Substitutions in a minibinder against a bacterial peroxidase-related enzyme

The target was a bacterial peroxidase-related enzyme, represented by this sequence: MPHLAPVPLSEVQDEDIRQRFEHYRNTRGFTPNSIMTMVRRPQIVRAFMALNQAVLYEGTVPHETKMLVSLASSYASGCLYCQSHMANLSSIYKASDEKIAALWNFEESELFTPAERAAVRLALKAAKQPNEATQADFDALKEHFDDGQIVEIVASIALFGYLNRWNDTMATELEPLAVEVAERTIGPVGWEPGKHG

The starting design was a 76-residue minibinder: NLTRHELFKILYDAAKEIADEALEEAIEEVLEDDDDDDDGEDKIKDLQSEWVMMMDPVYPQVWPVVDRLIEQQQQQ

A model of the two together, with the target as the first chain:
């Protein structure tokens, strides 16, 4: 059970937030309980939505790369809710079920490009506590990404630092459609909903 | 005069309707043109992913248009 219940979208009075999550529902089939809990303070959601848009959906790093980096970050920090949601979004952005499941084998799997390997490696190391990122990890990134793209990759990792801590602390309840995708893609490699189920 | 949010909804819903109709037509073509019905399910999933990838940027792109139209409303 979540430690704080989400607010139904119909009870949200902020019209910008309602429209944003109507869009989310149109595209994903559900509203995210993480935000519907946070929405008790609309100013926090507005700031988060702006950051999320800028980090995940703008810039020049491919969307698939950002989704895989975010999934890897969520895996390293142990947030099962965020793992489910980023597996779902990765699938929507055309990562195959096989590629999503192979994330832990990214160094050896031919499903990942050298650029994707460098980004995922950084994400797994940077999301640990203590942080394990090194100059060598950034040197590897620079072989594939310019400085602005490296900012996008690190920002994706950091964004999911916020979300991983939020959802894992709150025990946010998973939405049925997100569970379905996670069970299909990362369930075979050990994912379970845990306290978010 | 329309509010900022009313204008957003009109423009967003219009864009979504166009995208929905295109998706429905593409799905109908897959269902009508098949040598193997099992491959059709994978093609439909791919079309739905393309729809989401097309629609995701629509949300932030409508707001500048709304703001321009609101400015024109206020100048009248």
């Amino acid at each position: 059970m979540p430690h704080l219940a989400p607010v139904p979208l119909s009870e949200v009075q902020d019209e910008d937030i309602r429209q944003r999550f109507e869009h989310y529902r149109n595209t994903r089939g559900f509203t995210p309980n993480s935000i519907m809990t946070m929405v008790r303070r609309p100013q926090i959601v507005r700031a988060f939505m702006a950051l999320n848009q800028a980090v995940l959906y703008e810039g020049t790093v491919p969307h698939e790369t950002k989704m895989l980096v975010s999934l890897a970050s969520s895996y390293a920090s142990g947030c099962l809710y965020c793992q489910s949601h980023m597996a779902n979004l990765s699938s929507i952005y055309k990562a195959s079920d096989e590629k999503i499941a192979a994330l832990w084998n990214f160094e050896e799997s031919e499903l990942f490009t050298p650029a994707e390997r460098a980004a995922v490696r950084l994400a797994l190391k940077a999301a640990k506590q203590p942080n394990e990122a090194t100059q060598a990890d950034f040197d590897a990134l620079k072989e594939h990404f310019d400085d602005g793209q490296i900012v996008e990759i690190v920002a994706s990792i950091a964004l999911f630092g916020y979300l991983n801590r939020w959802n894992d602390t709150m025990a946010t309840e998973l939405e049925p459609l997100a569970v379905e995708v996670a069970e299909r893609t990362i369930g075979p490699v050990g994912w379970e909903p845990g306290k978010h189920g | 005069n329309l509010t900022r949010h009313e204008l957003f909804k009109i423009l967003y819903d219009a864009a979504k309707e166009i995208a929905d109709e295109a998706l429905e037509e593409a799905i109908e073509e897959v269902l009508e043109d098949d040598d193997d019905d099992d491959d059709g399910e994978d093609k439909i999933k791919d079309l739905q992913s393309e729809w989401v990838m097309m629609m995701d940027p629509v949300y932030p792109q409508v707001w500048p248009v709304v703001d321009r139209l609101i400015e024109q409303q206020q100048q009248q």

All structures and binding effects described here were predicted by computation, and none was measured experimentally.

The first variant, D46S/Y59F, gave a large predicted loss of affinity. In the binder's second helix, Asp46 had formed a salt bridge with target Lys94, while Tyr59 had lain against target Gln19, Arg20 and His23 and hydrogen-bonded to the Asp16 backbone. The substitutions removed a charge and the ring's hydroxyl, but no reliable complex emerged to show which mattered. The starting sequence remained the working design.

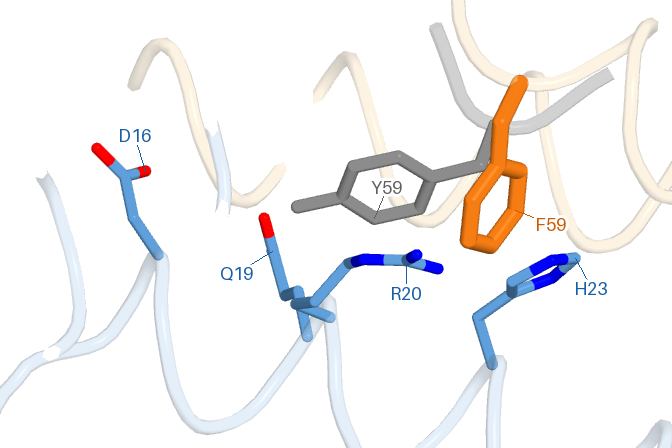
Y59F, overlaid on the earlier pose near target Asp16, Gln19, Arg20 and His23, with the old side chain gray, the new one orange and target residues blue. Only one of the repeated predictions is pictured each time, with dashes for its possible hydrogen bonds; the discussion ignores those that don't recur across predictions.

With M53I/D56S, predicted affinity decreased sharply. In the second helix, Met53 had rested against target Tyr93 and Lys94, and Asp56 had made a salt bridge to target Arg28 and a hydrogen bond to Tyr93. The new contacts were uncertain, but neutral serine cannot form that salt bridge, which may have contributed.

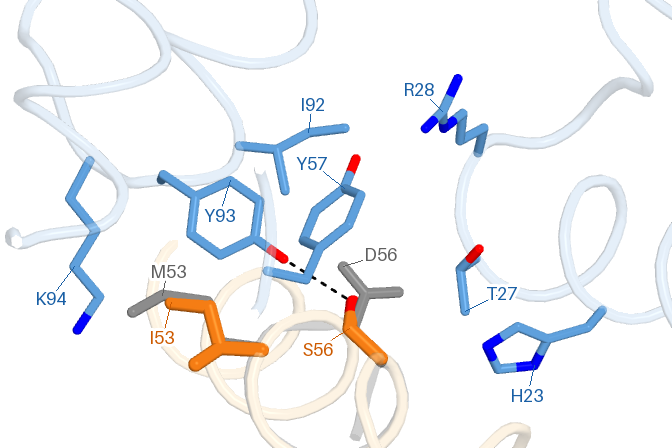
D56S and M53I among target His23, Arg28, Ile92, Tyr93 and Lys94.

Y12F/D56W also produced a large predicted loss, with no dependable binding geometry. Phenylalanine lacked the hydroxyl through which Tyr12, in the binder's first helix, could hydrogen-bond to target His23 and Asn26. Tryptophan replaced the small acid beside target Arg28 with a bulky neutral ring. Either change could have been responsible.

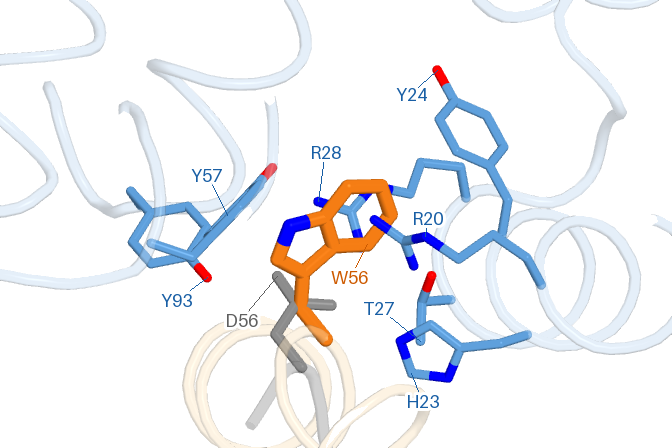
D56W, overlaid on the earlier pose near target His23, Arg28, Tyr57 and Tyr93.

For A15G/W51F/Y59F, predicted affinity fell steeply, and the binder could not be placed reliably. Its Ala15 had made no consistent target contact, although glycine there might have loosened the first helix. In the second, phenylalanine offered less surface than Trp51 had presented to target Asn26 and Thr27, and position 59 again lost its hydroxyl.

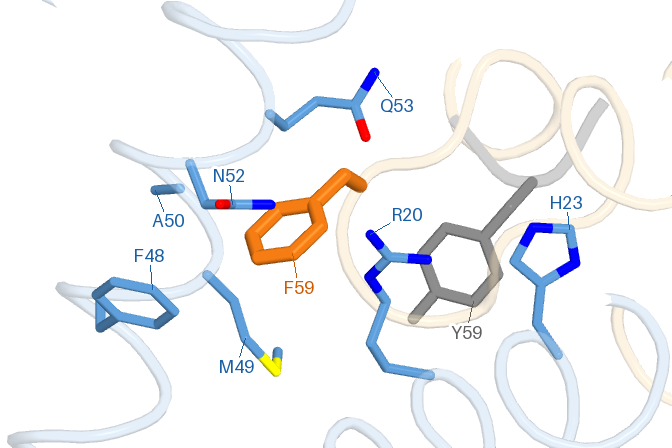
Y59F, overlaid on the earlier pose with target Arg20, His23, Phe48 and Gln53.

H5Q/Y12H, both in the first helix, led to a large predicted loss. Binder His5 had hydrogen-bonded to target Glu15 and Asp16 and contacted Gln19, while Tyr12 had engaged target His23 and Asn26. The shorter histidine at position 12 may have fallen short of those partners, though the modelled complex was too uncertain to tell.

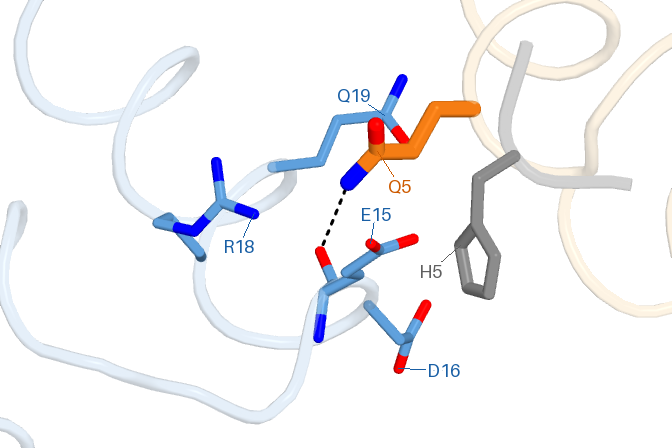
H5Q beside target Glu15, Asp16, Arg18 and Gln19.

The H5Y/P60R variant showed a large decrease in predicted affinity and no well-defined interface. Tyrosine enlarged the ring facing target Glu15 and Gln19. Arginine replaced the compact Pro60, which had touched target Gln53, and because proline constrains the backbone, this might also have reshaped the second helix.

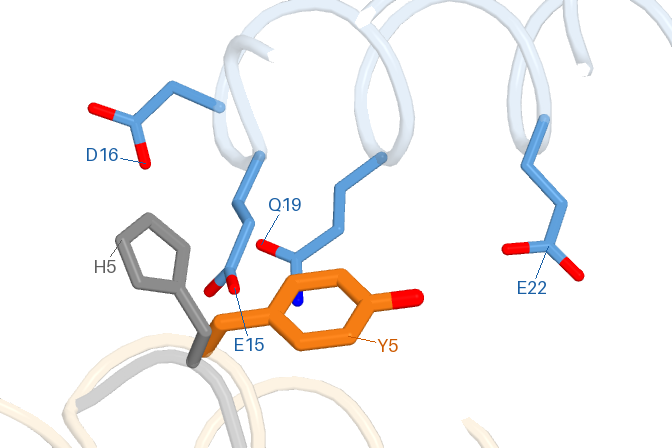
H5Y, overlaid on the earlier pose near target Glu15, Asp16, Gln19 and Glu22.

H5Y/Y12D/W63N likewise lowered predicted affinity greatly, leaving the binding mode unresolved. Besides enlarging position 5, it exchanged the aromatic ring against target His23 for a short acid. Binder Trp63, in the second helix, had only grazed target Asp16 and Gln19, making the first-helix substitutions the likelier causes.

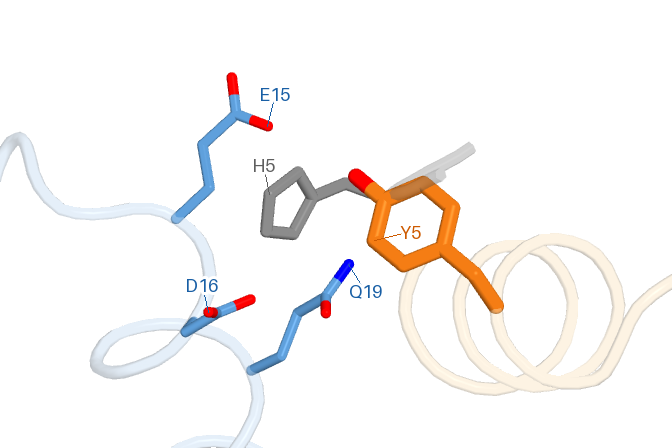
H5Y, overlaid on the earlier pose near target Glu15, Asp16 and Gln19.

D46S/D56E gave a predicted loss, though a smaller one than the preceding variants. Binder Ser46 scarcely reached target Lys94, where aspartate had formed a salt bridge. Binder Glu56 kept its charge but lost the bonds to target Arg28 and Tyr93, instead contacting Tyr57 and making a backbone hydrogen bond with His23. This suggested that side-chain length mattered at position 56, although the two effects could not be separated.

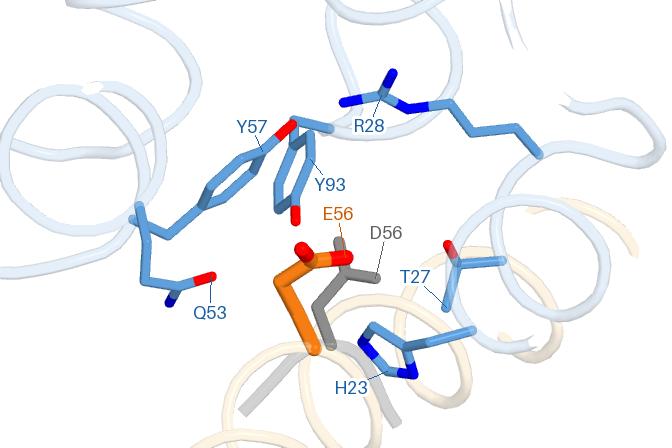
D56E among target His23, Arg28, Tyr57 and Tyr93.

With H5V/D46K/M55H, the predicted loss was large and the binder's placement uncertain. Valine removed the polar ring near target Glu15, and lysine put a positive charge opposite target Lys94, plausibly turning attraction into repulsion. Binder Met55, in the second helix, had made only marginal contact with target His23 and Thr27.

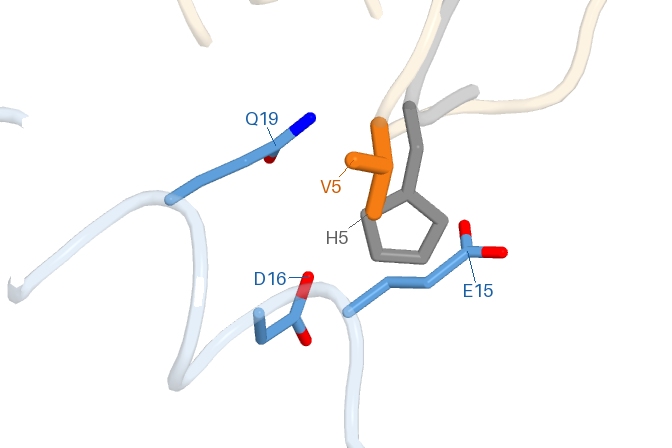
H5V, overlaid on the earlier pose near target Glu15, Asp16 and Gln19.

V52L/W63H decreased predicted affinity severely. Val52, in the binder's second helix, had sat against target Thr27 and Ile92, where the longer leucine may have been crowded. Without a trustworthy structure, an effect of the smaller ring at peripheral position 63 could not be excluded.

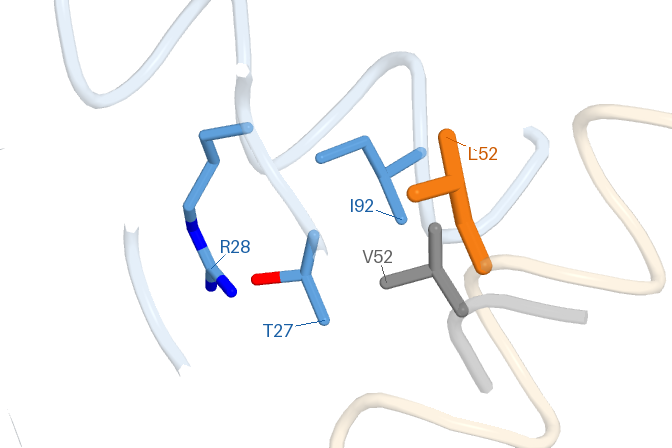
V52L beside target Thr27, Arg28 and Ile92.

R4K/M55T brought another large predicted loss and no settled pose. Arg4, in the first helix, had formed a salt bridge with target Asp16, and lysine preserved its charge. Threonine suits a helix less well than methionine, but the earlier contacts alone did not explain so large an effect.

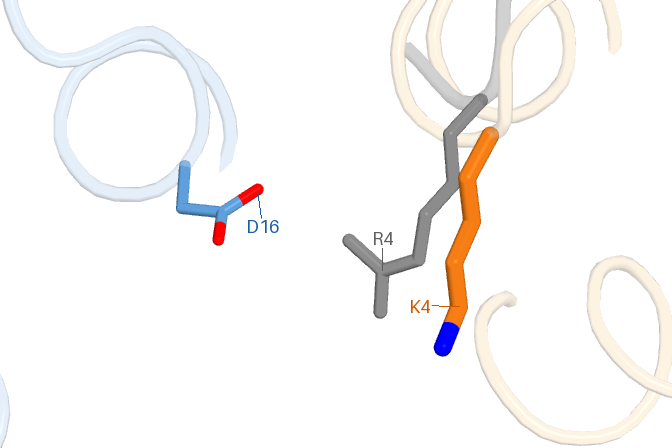
R4K, overlaid on the earlier pose near target Asp16.

With K45R/M53I/W63Q, predicted affinity increased. In the second helix, Lys45 had lain near the like-charged target Arg184. Arg45 stayed close to that residue but packed against it and added a salt bridge to target Asp97. Binder Ile53 retained the contacts with target Tyr93 and Lys94 and added nonpolar Ile92, while binder Gln63 only brushed target Gln19. Elsewhere, binder Ser49 shifted its packing from target Lys94 to Ile92, and binder Arg4 lost its salt bridge. The new charge pair and packing plausibly explained the gain, though no substitution was tested alone. This variant became the working design.

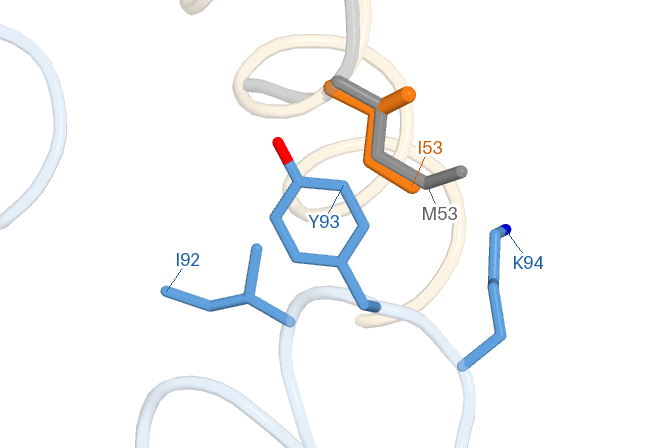
M53I beside target Ile92, Tyr93 and Lys94.

On that background, E50D/Y59F gave a predicted gain. Asp50, in the second helix, kept the salt bridge to target Lys94 with a shorter, less flexible side chain. Binder Phe59 gave up the hydrogen bond to the target Asp16 backbone but still lay against Gln19, Arg20 and His23. The hydroxyl thus appeared dispensable here, and the earlier losses involving Y59F may have reflected the accompanying substitutions or the different background. Both substitutions were carried forward.

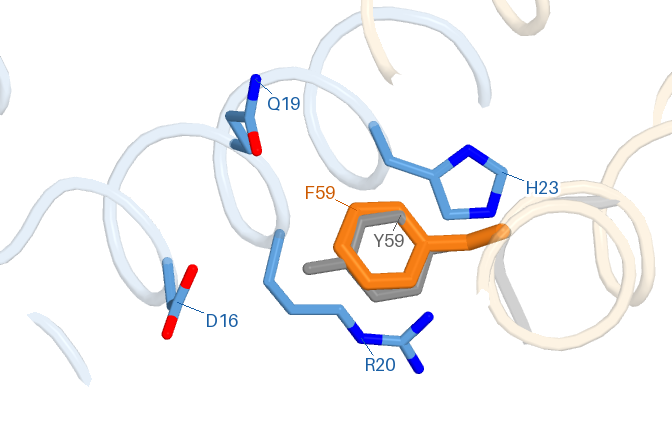
Y59F among target Asp16, Gln19, Arg20 and His23.

R45E/S49V caused a large predicted loss relative to the new working design, and its contacts could not be assigned. Glutamate might have complemented target Arg184, but could not pair with target Asp97 as arginine had. Valine lacked the hydroxyl that let binder Ser49 hydrogen-bond to the target Ile92 backbone, and its branching may have crowded that site.

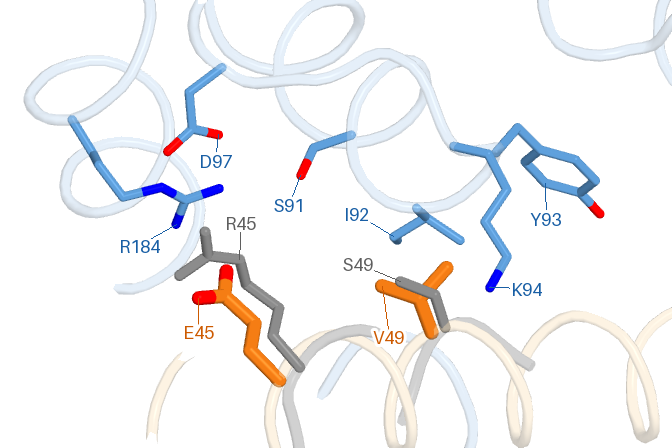
S49V and R45E, overlaid on the earlier pose near target Ile92, Lys94, Asp97 and Arg184.

For W51N/F59L, predicted affinity dropped sharply and no convincing complex was obtained. The binder lost two aromatic side chains, one against target Asn26 and Thr27 and the other against Gln19, Arg20 and His23. Broad, flat rings probably covered this helical surface better than their smaller replacements.

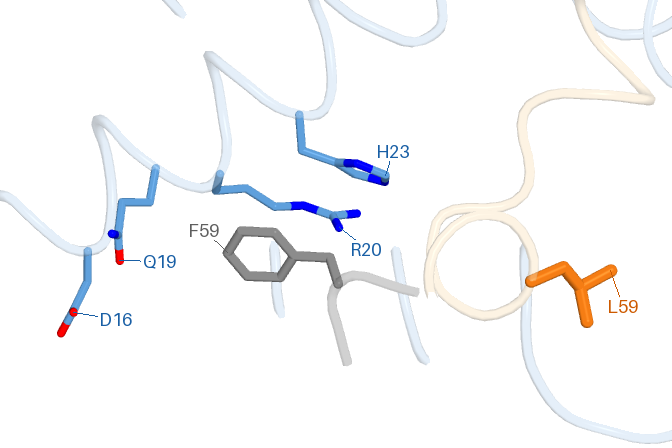
F59L, overlaid on the earlier pose near target Gln19, Arg20 and His23.

H5S/P57E increased predicted affinity. In the working design, His5 had leaned on target Glu15 and Gln19, with a backbone hydrogen bond to the latter. Ser5 traded these contacts for a hydrogen bond to Glu15, a natural pairing of hydroxyl and carboxylate. Binder position 57 had no persistent target contact before or after, but neighboring Asp56 exchanged a backbone hydrogen bond with target His23 for a side-chain one. Removing proline may have relaxed the second helix, so either substitution could have helped. Both entered the working design.

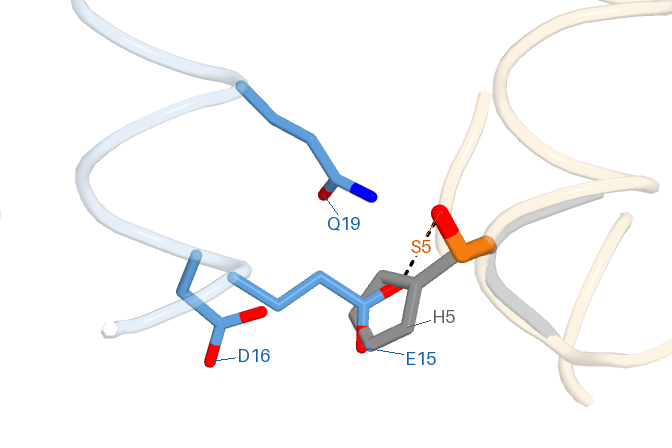
H5S beside target Glu15, Asp16 and Gln19.

W51F/I53T/F59I resulted in a large predicted loss, with the binder's orientation undetermined. It shrank the ring against target Asn26 and Thr27, put a smaller, polar residue against Tyr93 and Lys94, and removed the ring beside Gln19, Arg20 and His23. Reduced packing along the second helix was a likely cause.

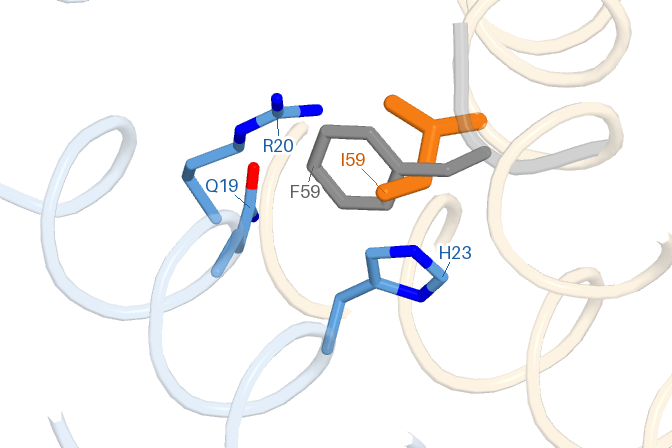
F59I, overlaid on the earlier pose near target Gln19, Arg20 and His23.

With S49D/D50G/D56L, predicted affinity decreased greatly, and no credible interface remained. Aspartate brought a charge close to the target Ile92 backbone, glycine removed an acid paired with target Lys94, and leucine could not reproduce the bonds from binder Asp56 to target His23, Arg28 and Tyr93. Any of these could have contributed.

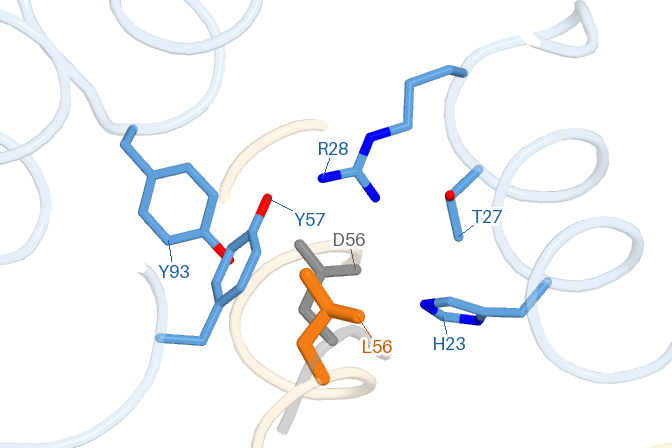
D56L, overlaid on the earlier pose near target His23, Arg28, Tyr57 and Tyr93.

The best design overall carried H5S/K45R/E50D/M53I/P57E/Y59F/W63Q, with a confidently modelled interface and a large predicted gain over the start. Its sequence was: NLTRSELFKILYDAAKEIADEALEEAIEEVLEDDDDDDDGEDKIRDLQSDWVIMMDEVFPQVQPVVDRLIEQQQQQ

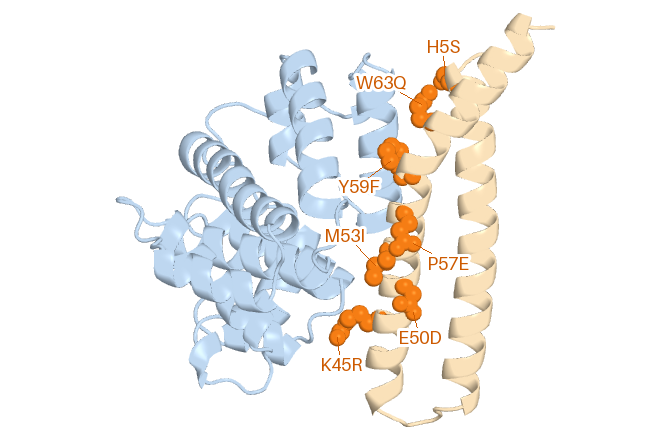
The final complex, with the target pale blue, the binder pale orange and side chains differing from the start as orange spheres.

Taken together, the predictions favored a binder whose second helix matched the target's charges: aspartate at position 56 for target Arg28, His23 and Tyr93, acids at 46 and 50 for target Lys94, and arginine at 45 for target Asp97. They favored compact side chains, binder Ser49, Val52 and Ile53, against the target stretch from Ile92 to Lys94. Aromatic binder residues Phe8, Tyr12, Trp51 and Phe59 covered the target helix from Gln19 to Thr27, with Tyr12 also supplying hydrogen bonds, and a small hydroxyl at position 5 suited target Glu15.

The changes to avoid, according to the predictions, were replacing binder Asp56 even with glutamate, removing the acid at 46, reversing the charge at 45, enlarging 49 or 52, and giving up Tyr12, Trp51 or the ring at 59. Because every variant combined substitutions, these preferences remained inferences about individual positions.